# Shaping a nanobody interface with a DUF2132 domain-containing protein

The target is a bacterial DUF2132 domain-containing protein, or possibly one domain of it: MTSQEQPRNPLHGLTLERIVTDLVDYYGWRELGRRVPVRCFNLDPSISSSLKFLRKTPWAREQVEQLYVQTRRADEREQQRRAKRAESSED

The starting binder is a nanobody (VHH): QVKLQESGGGLVQPGESLTLSCAVSVRISGSALLGWYRQAPGKQREMVASIRSNIGTYYLDSVKGRFTVSRDNTKNTVKLQMNSLKPEDTAIYYCNAVIREGDSTYEYWGQGTQVTVSS

Predicted structure:
Amino acid sequence: MTSQEQPRNPLHGLTLERIVTDLVDYYGWRELGRRVPVRCFNLDPSISSSLKFLRKTPWAREQVEQLYVQTRRADEREQQRRAKRAESSED
Amino acid sequence: QVKLQESGGGLVQPGESLTLSCAVSVRISGSALLGWYRQAPGKQREMVASIRSNIGTYYLDSVKGRFTVSRDNTKNTVKLQMNSLKPEDTAIYYCNAVIREGDSTYEYWGQGTQVTVSS
């Protein structure tokens, strides 16, 4: 039986409310709704209504959590790349 | 036109603290990458810390545990708390913002603020 390499659980210690709040702050409702096309993000969205929907809808919650992990990873890579360019004195 | 204004620099003794602040002239979305760079005499500019939303932060290894970057979107500011300052932290510190506008990404710099830690 082969274990897949797993990063540390990037959602450890995070509530669903914090995850949704951070994603809305990062993307805005319009872009969030484009990336995770669920009704709670596209029809009169709010944090409260989104949490209510996601807590009852595991498949949608999983998509939201996956987007959060992907966003964090991509952002970390970008910040590290920028730091490396500055450190190397290139351009 | 986005403008960045740093404040909070100065002369301190080793072990002391300073807080740098950067006022941004426009409302900042959570997608903006906000950060602090520094450049010491005879050295290359280096990224010290950066933050995007509450999702991502970066710190230079030599400042981890001593420096904390934070932002306040309601005040359009980004701050750098610098604790346990050392002589090697002496540099001009620059605020930096990377902001998406439409299909383009723009980078903005402040004028810099001097931090000097006595030896």

The site is largely helical. One stretch of the target presents Asp22, Asp25 and Tyr26, and another runs from Tyr68 to Ala86, mixing charged, polar and small side chains. The nanobody's CDR2 loop reaches both, flanked by CDR1, CDR3 and the framework. Numbering is sequential along each chain and follows no antibody scheme.

Nothing here has been tested at the bench, and both the structures and the effects on binding are model predictions. Each trial mutates the working design, the best binder so far, and is compared with it.

## CDR2 and its neighbours along the helices

Trial 1 makes L33I/I51L/I55L. Binder Leu33 rests on target Gln79, which Ile51 only grazes, while binder Ile55 nestles among target Asp22, Tyr26, Tyr68, Thr71 and Arg72. The result is a large predicted loss, with no reliable binding pose. All three mutations preserve size and hydrophobicity, so side-chain branching probably matters at one or more of these positions.

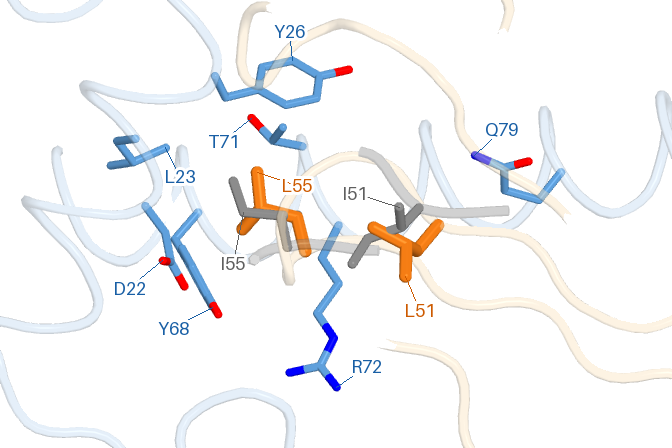
I55L and I51L near target Tyr26, Tyr68 and Gln79, with old side chains in gray, new ones in orange and target residues in blue. In every panel, a dashed line is a polar contact in that particular model; some don't hold up in repeat predictions, and the text doesn't count them.

Trial 2, L33R/I55F/Y106S, changes the same Leu33 and Ile55 along with binder Tyr106, which has no stable target contact. This variant is expected to be a weaker binder, and its placement is uncertain. A rigid ring may fit poorly at position 55, or the new arginine may be repelled by target Arg82.

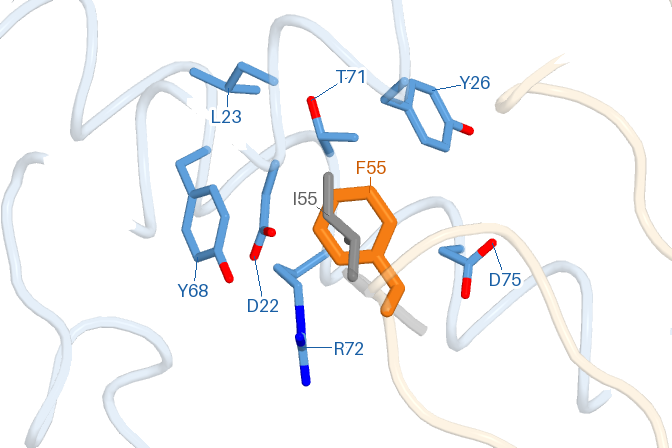
I55F among target Asp22, Leu23, Tyr26, Tyr68 and Arg72.

Trial 3 tests R52L alone. Binder Arg52 hydrogen-bonds to and lies against target Tyr26, and forms salt bridges with target Asp75 and Glu78. The mutation is predicted to impair binding severely. No dependable pose emerges, but leucine can neither pair with an acid nor donate a side-chain hydrogen bond, which suggests that this acidic patch needs a long, positive partner.

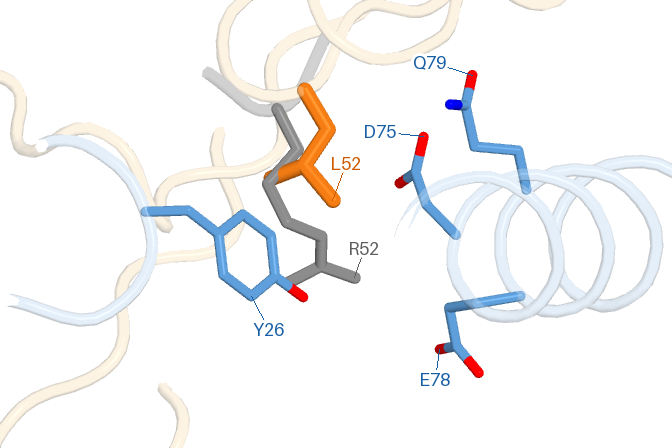
R52L beside target Tyr26, Asp75 and Glu78.

Trial 4 introduces S31L/S50Y/V98W. Binder Ser31 brushes target Asp25 and Tyr26, Ser50 hydrogen-bonds to target Gln79, and Val98 leans on target Arg82. A large predicted loss follows, and the complex cannot be modelled with confidence. Every replacement is bigger, so crowding is a plausible cause.

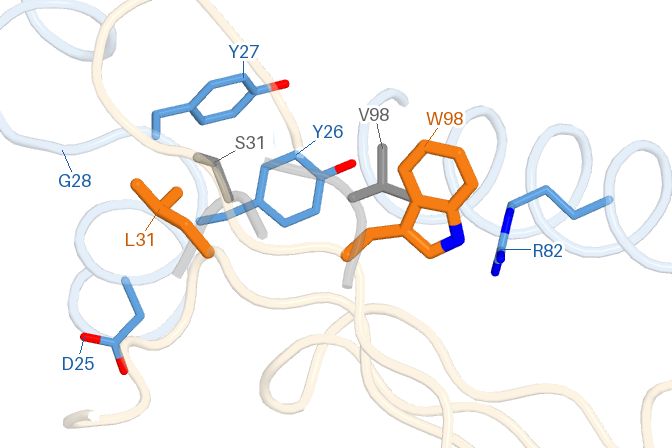
S31L and V98W with target Asp25, Tyr26 and Arg82.

## The Arg82 flank and the Asp25 edge

In trial 5, T57I/S104G/E107D, binder Thr57 and Glu107 start in marginal contact with target Gln79 and Arg82 respectively, and binder Ser104 has no steady partner. The combination is predicted to improve binding and becomes the working design. Binder Asp107 forms a salt bridge with target Arg82, while Ile57 and Gly104 make no lasting contact. Binder Ile55 adds target Leu23 to its neighbours, although two hydrogen bonds to target Gln79 disappear. The shorter acid may position its charge better, but its contribution is not isolated.

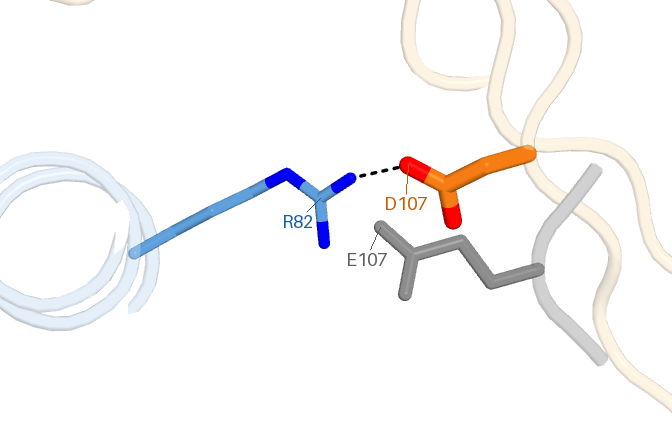
E107D next to target Arg82.

Trial 6 applies L33Y/S53P/I55F. Binder Leu33 and Ile55 still sit against the helices, and Ser53 hydrogen-bonds to the target's Asp25 and the backbone of its Asp22. A much weaker binder is expected, with no settled pose. Proline removes the hydroxyl and constrains the loop, while the two aromatic rings may lack room.

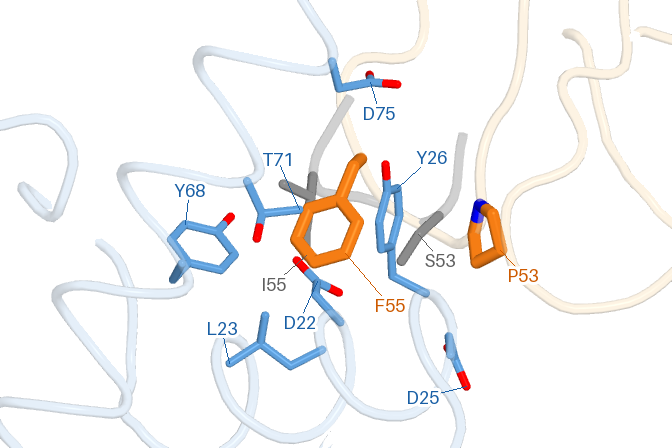
I55F and S53P near target Asp22, Asp25, Tyr26 and Tyr68.

Trial 7 combines L33S/R52M/V98Y, replacing the leucine on target Gln79, the arginine paired with target Asp75 and Glu78, and the valine that skims target Arg82. The outcome is a predicted loss. Binder Ser33 and Tyr98 hydrogen-bond to target Gln79 and Glu78 respectively, and binder Met52 lies on target Tyr26 and Asp75. The new hydrogen bonds apparently fail to repay the lost salt bridges and the broken bond between binder Asn54 and target Asp22.

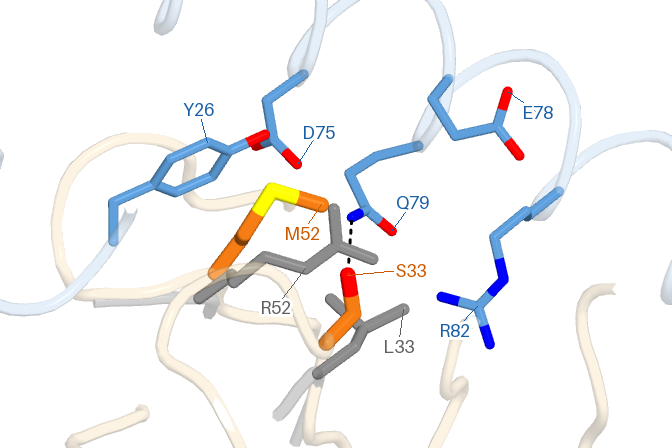
R52M and L33S with target Tyr26, Asp75, Glu78 and Gln79.

Trial 8 makes G30Y, at a CDR1 glycine that lightly touches target Asp25 and Tyr26. It is predicted to impair binding greatly. The tyrosine reaches target Asp25, but binder Ser53 and Asn54 lose their hydrogen bonds to target Asp22 and Asp25. New bonds form at target Gln79, suggesting that fitting the ring into this loop shifts CDR2.

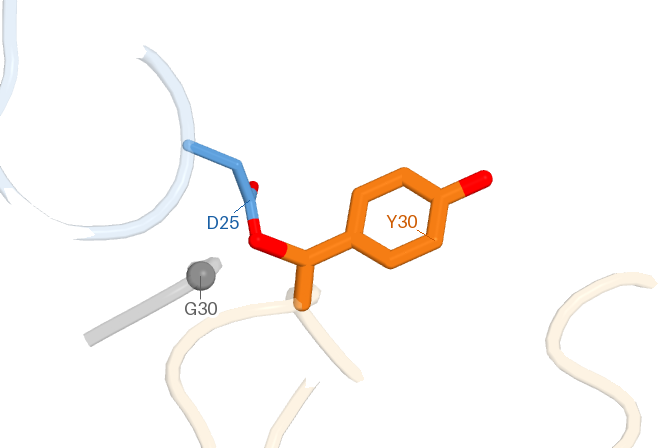
G30Y beside target Asp25.

Trial 9, N96S, shortens a binder asparagine that just reaches target Arg82. The variant is expected to be a weaker binder. Ser96 has no persistent target contact, and so small a change in contacts does not clearly explain the result.

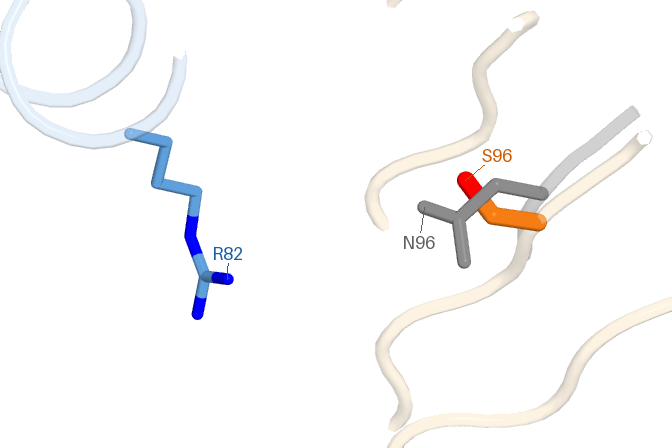
N96S near target Arg82.

## The CDR2 surface from target Asp22 to Ala83

Trial 10 introduces S50V/S53D/Y58W. Binder Ser50 grazes target Gln79, Ser53 bonds to target Asp22 and Asp25, and Tyr58 covers target Gln79, Gln80 and Ala83. The predicted loss is large, and the pose is unresolved. An aspartate facing two target acids could be repelled, though either of the bulkier replacements may also contribute.

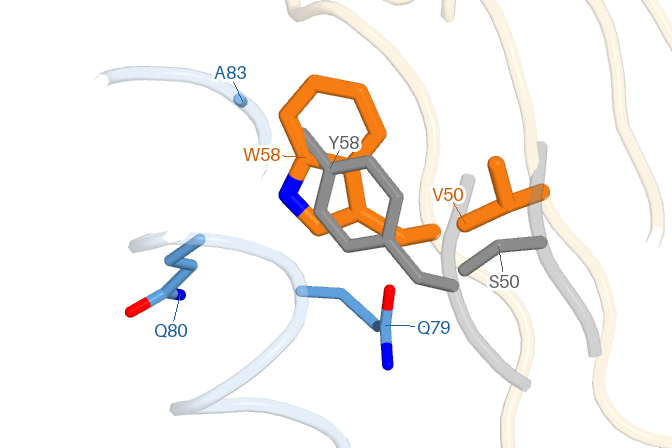
Y58W and S50V with target Gln79, Gln80 and Ala83.

Trial 11, I55R/Y58N/N96Y, alters the isoleucine lodged near target Leu23 and Tyr68, the tyrosine over target Ala83 and the asparagine beside target Arg82. This set is expected to give a far weaker binder, and no trustworthy complex results. It probably forces a charge into a partly nonpolar pocket while giving up a broad aromatic contact.

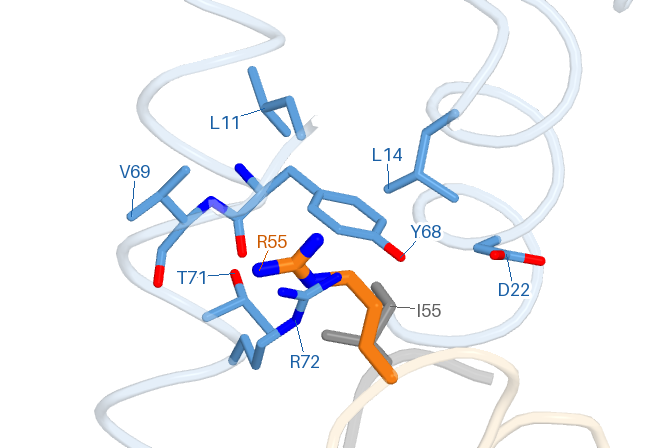
I55R, overlaid on the earlier design's pose, near target Asp22, Tyr68, Thr71 and Arg72.

Trial 12 rewrites consecutive residues with R52Y/S53T/N54F. Binder Arg52 pairs with target Asp75 and Glu78, while Ser53 and Asn54 both hydrogen-bond to target Asp22. Binding is predicted to be badly impaired, with no convincing pose. The aromatic residues likely make poor substitutes for the charge and the amide that complement this acidic surface.

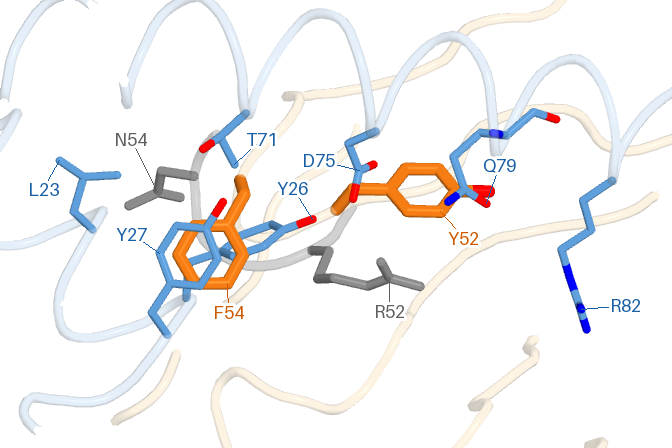
N54F and R52Y, overlaid on the earlier design's pose, near target Leu23, Tyr26, Asp75 and Gln79.

Trial 13 tests S50L alone, at the serine that skims target Gln79. It brings a large predicted loss and leaves the binder without a well-defined position. Tyrosine and valine here also accompanied large predicted losses, so the position seems to have little tolerance for a larger, less polar side chain.

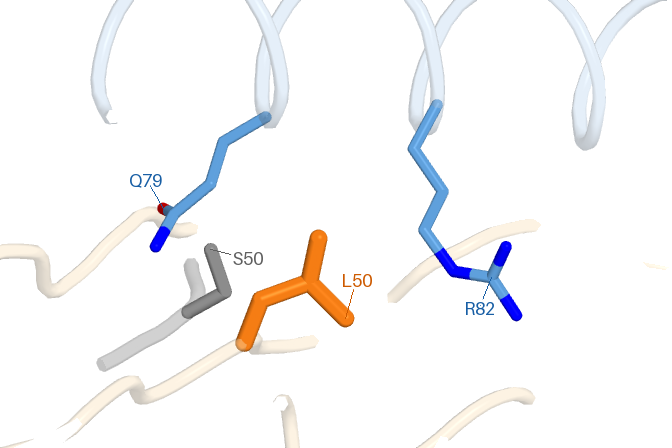
S50L beside target Gln79 and Arg82.

## CDR1 and CDR3 at the margins of the site

Trial 14 makes G30Y/S31G/D103G. Binder Gly30 and Ser31 only brush target Asp25 and Tyr26, and binder Asp103 has no steady contact. The variant is expected to be a stronger binder and becomes the working design. Tyr30 now spreads over target Val24, Asp25, Tyr27 and Gly28, and Gly31 forms backbone-to-backbone hydrogen bonds with target Asp25 and Tyr26. Binder Arg71, in the framework, gains a salt bridge to target Asp25, while Gly103 remains without a partner.

G30Y alone gives a large predicted loss on the same background in trial 8, so its effect depends on the accompanying mutations. Glycine at position 31 probably lets the backbone approach closely enough to seat the ring without disturbing CDR2, although a contribution from D103G cannot be excluded.

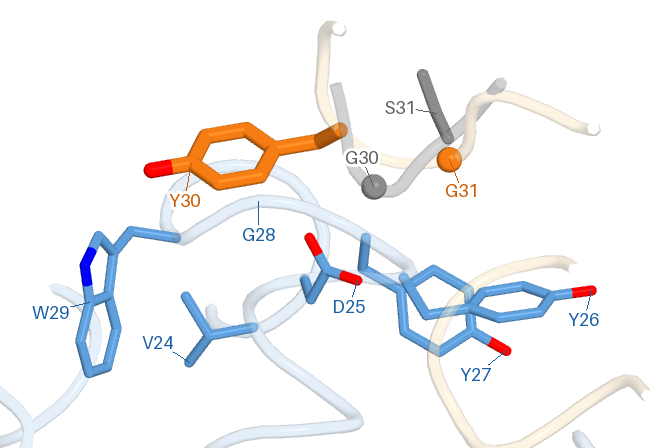
G30Y and S31G along target Val24 to Trp29.

Trial 15, I99L, changes a CDR3 residue with no stable target contact. It yields a predicted gain and is carried forward. Leu99 has no such contact either, and binder Ser53 loses its hydrogen bond to target Asp25, so the contacts do not explain the gain.

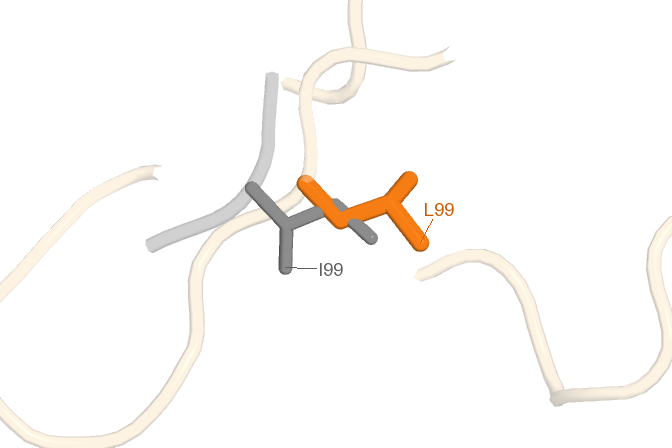
I99L, with no target residue close enough to be drawn.

Trial 16 applies Y30M/Y58Q/D107W. Binder Tyr30 lies on target Asp25, Tyr27 and Gly28, Tyr58 on target Gln79, Gln80 and Ala83, and Asp107 pairs with target Arg82. The mutations are predicted to impair binding heavily, and the pose becomes uncertain. Removing two rings and a salt bridge probably weakens several separate parts of the interface at once.

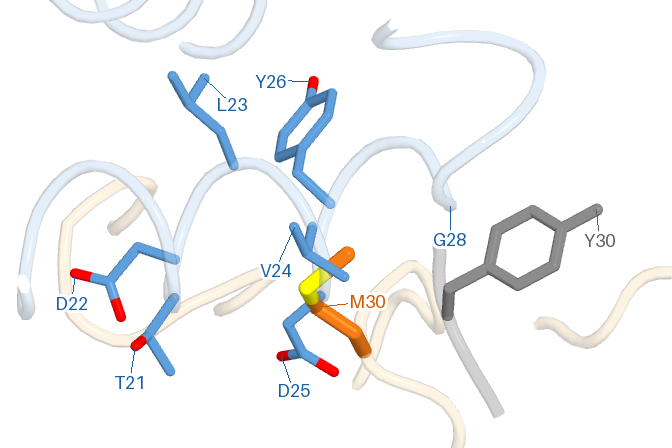
Y30M, overlaid on the earlier design's pose, near target Val24, Asp25, Tyr26 and Gly28.

Trial 17 restores three starting residues through Y30G/G31S/D107E, replacing the ring over target Gly28, the glycine bonded to the target backbone and the acid at target Arg82. A much weaker binder is expected. Binder Gly30 and Ser31 make only glancing contact, and binder Arg71 loses its salt bridge. Because Glu107 still pairs with target Arg82, the CDR1 pair is the likelier cause, and the retained Gly103 evidently cannot compensate.

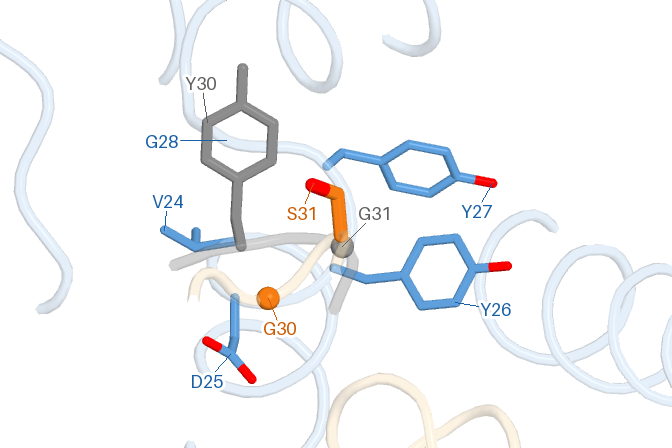
Y30G and G31S along target Val24 to Gly28.

## Polar side chains in the centre of the interface

Trial 18, S50G/R52G/N96G, removes the binder side chains that graze target Gln79, bridge target Asp75 and Glu78, and brush target Arg82. The result is a large predicted loss with no reliable pose. Losing Arg52 may be enough, as trial 3 suggests, and three glycines could also loosen the binder's backbone.

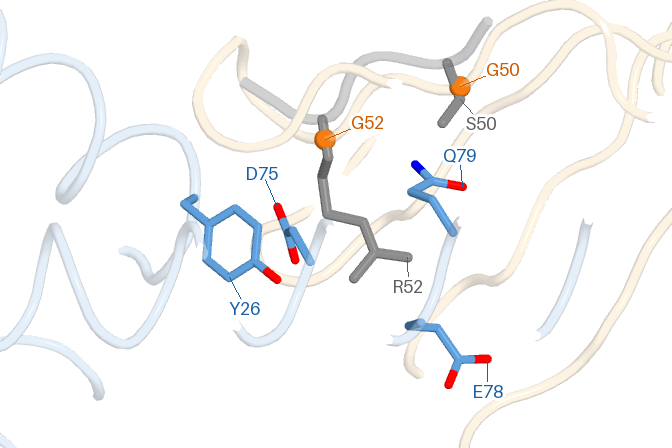
R52G and S50G with target Tyr26, Asp75, Glu78 and Gln79.

Trial 19 makes S53N. Binder Ser53 hydrogen-bonds to the backbone of target Asp22 and sits against target Asp25 and Tyr26. The mutation is predicted to impair binding sharply. Asn53 bonds to target Asp25 instead, binder Asn54 loses its bond to target Asp22, and binder Leu33 and Tyr37 lose contacts with target Arg82. The larger amide appears to displace the loop, with effects across the interface.

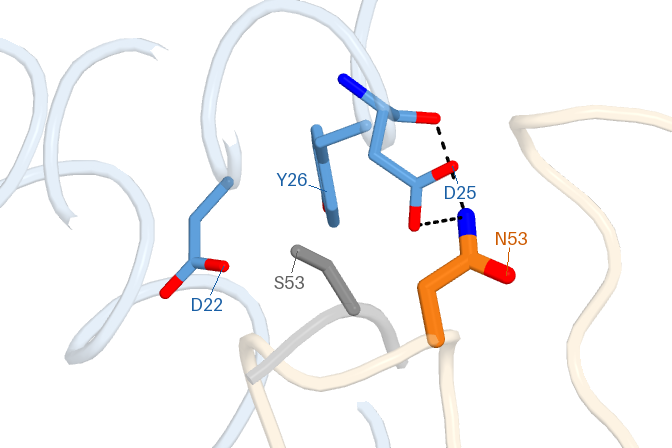
S53N beside target Asp22, Asp25 and Tyr26.

## The interface as a whole

The best design is that of trial 15, which carries G30Y/S31G/T57I/I99L/D103G/S104G/E107D and is expected to be a much stronger binder than the starting nanobody.

Its sequence is: QVKLQESGGGLVQPGESLTLSCAVSVRISYGALLGWYRQAPGKQREMVASIRSNIGIYYLDSVKGRFTVSRDNTKNTVKLQMNSLKPEDTAIYYCNAVLREGGGTYDYWGQGTQVTVSS

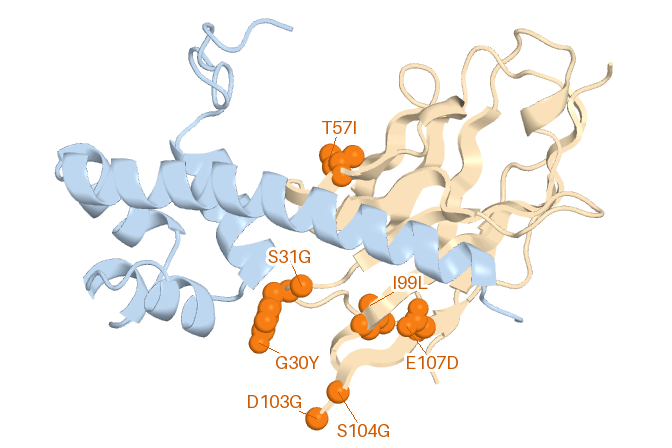
The final complex, with the target in pale blue, the binder in pale orange and side chains that differ from the start as orange spheres.

The predictions favor keeping the binder's CDR2 core. Position 52 calls for a long positive side chain against target Asp75 and Glu78, and positions 50 and 53 for small polar serines, each preference being supported by a single mutation. Evidence from combined mutations also favors Asn54 bonding to target Asp22, branched hydrophobic Ile55 among target Leu23, Tyr26 and Tyr68, and Leu33 and aromatic Tyr58 around target Gln79. Framework Tyr37 and Met47, which no trial varies, meet the target helix near Arg82.

At the margins, the predictions favor binder Tyr30 together with Gly31 against target Asp25 to Gly28, supported by binder Arg71, and an acid at position 107 facing target Arg82. They disfavor removing the charge at 52, enlarging 50 or 53, and introducing Tyr30 by itself beside Ser31. New hydrogen bonds elsewhere are not predicted to make up for disrupting the polar contacts of CDR2.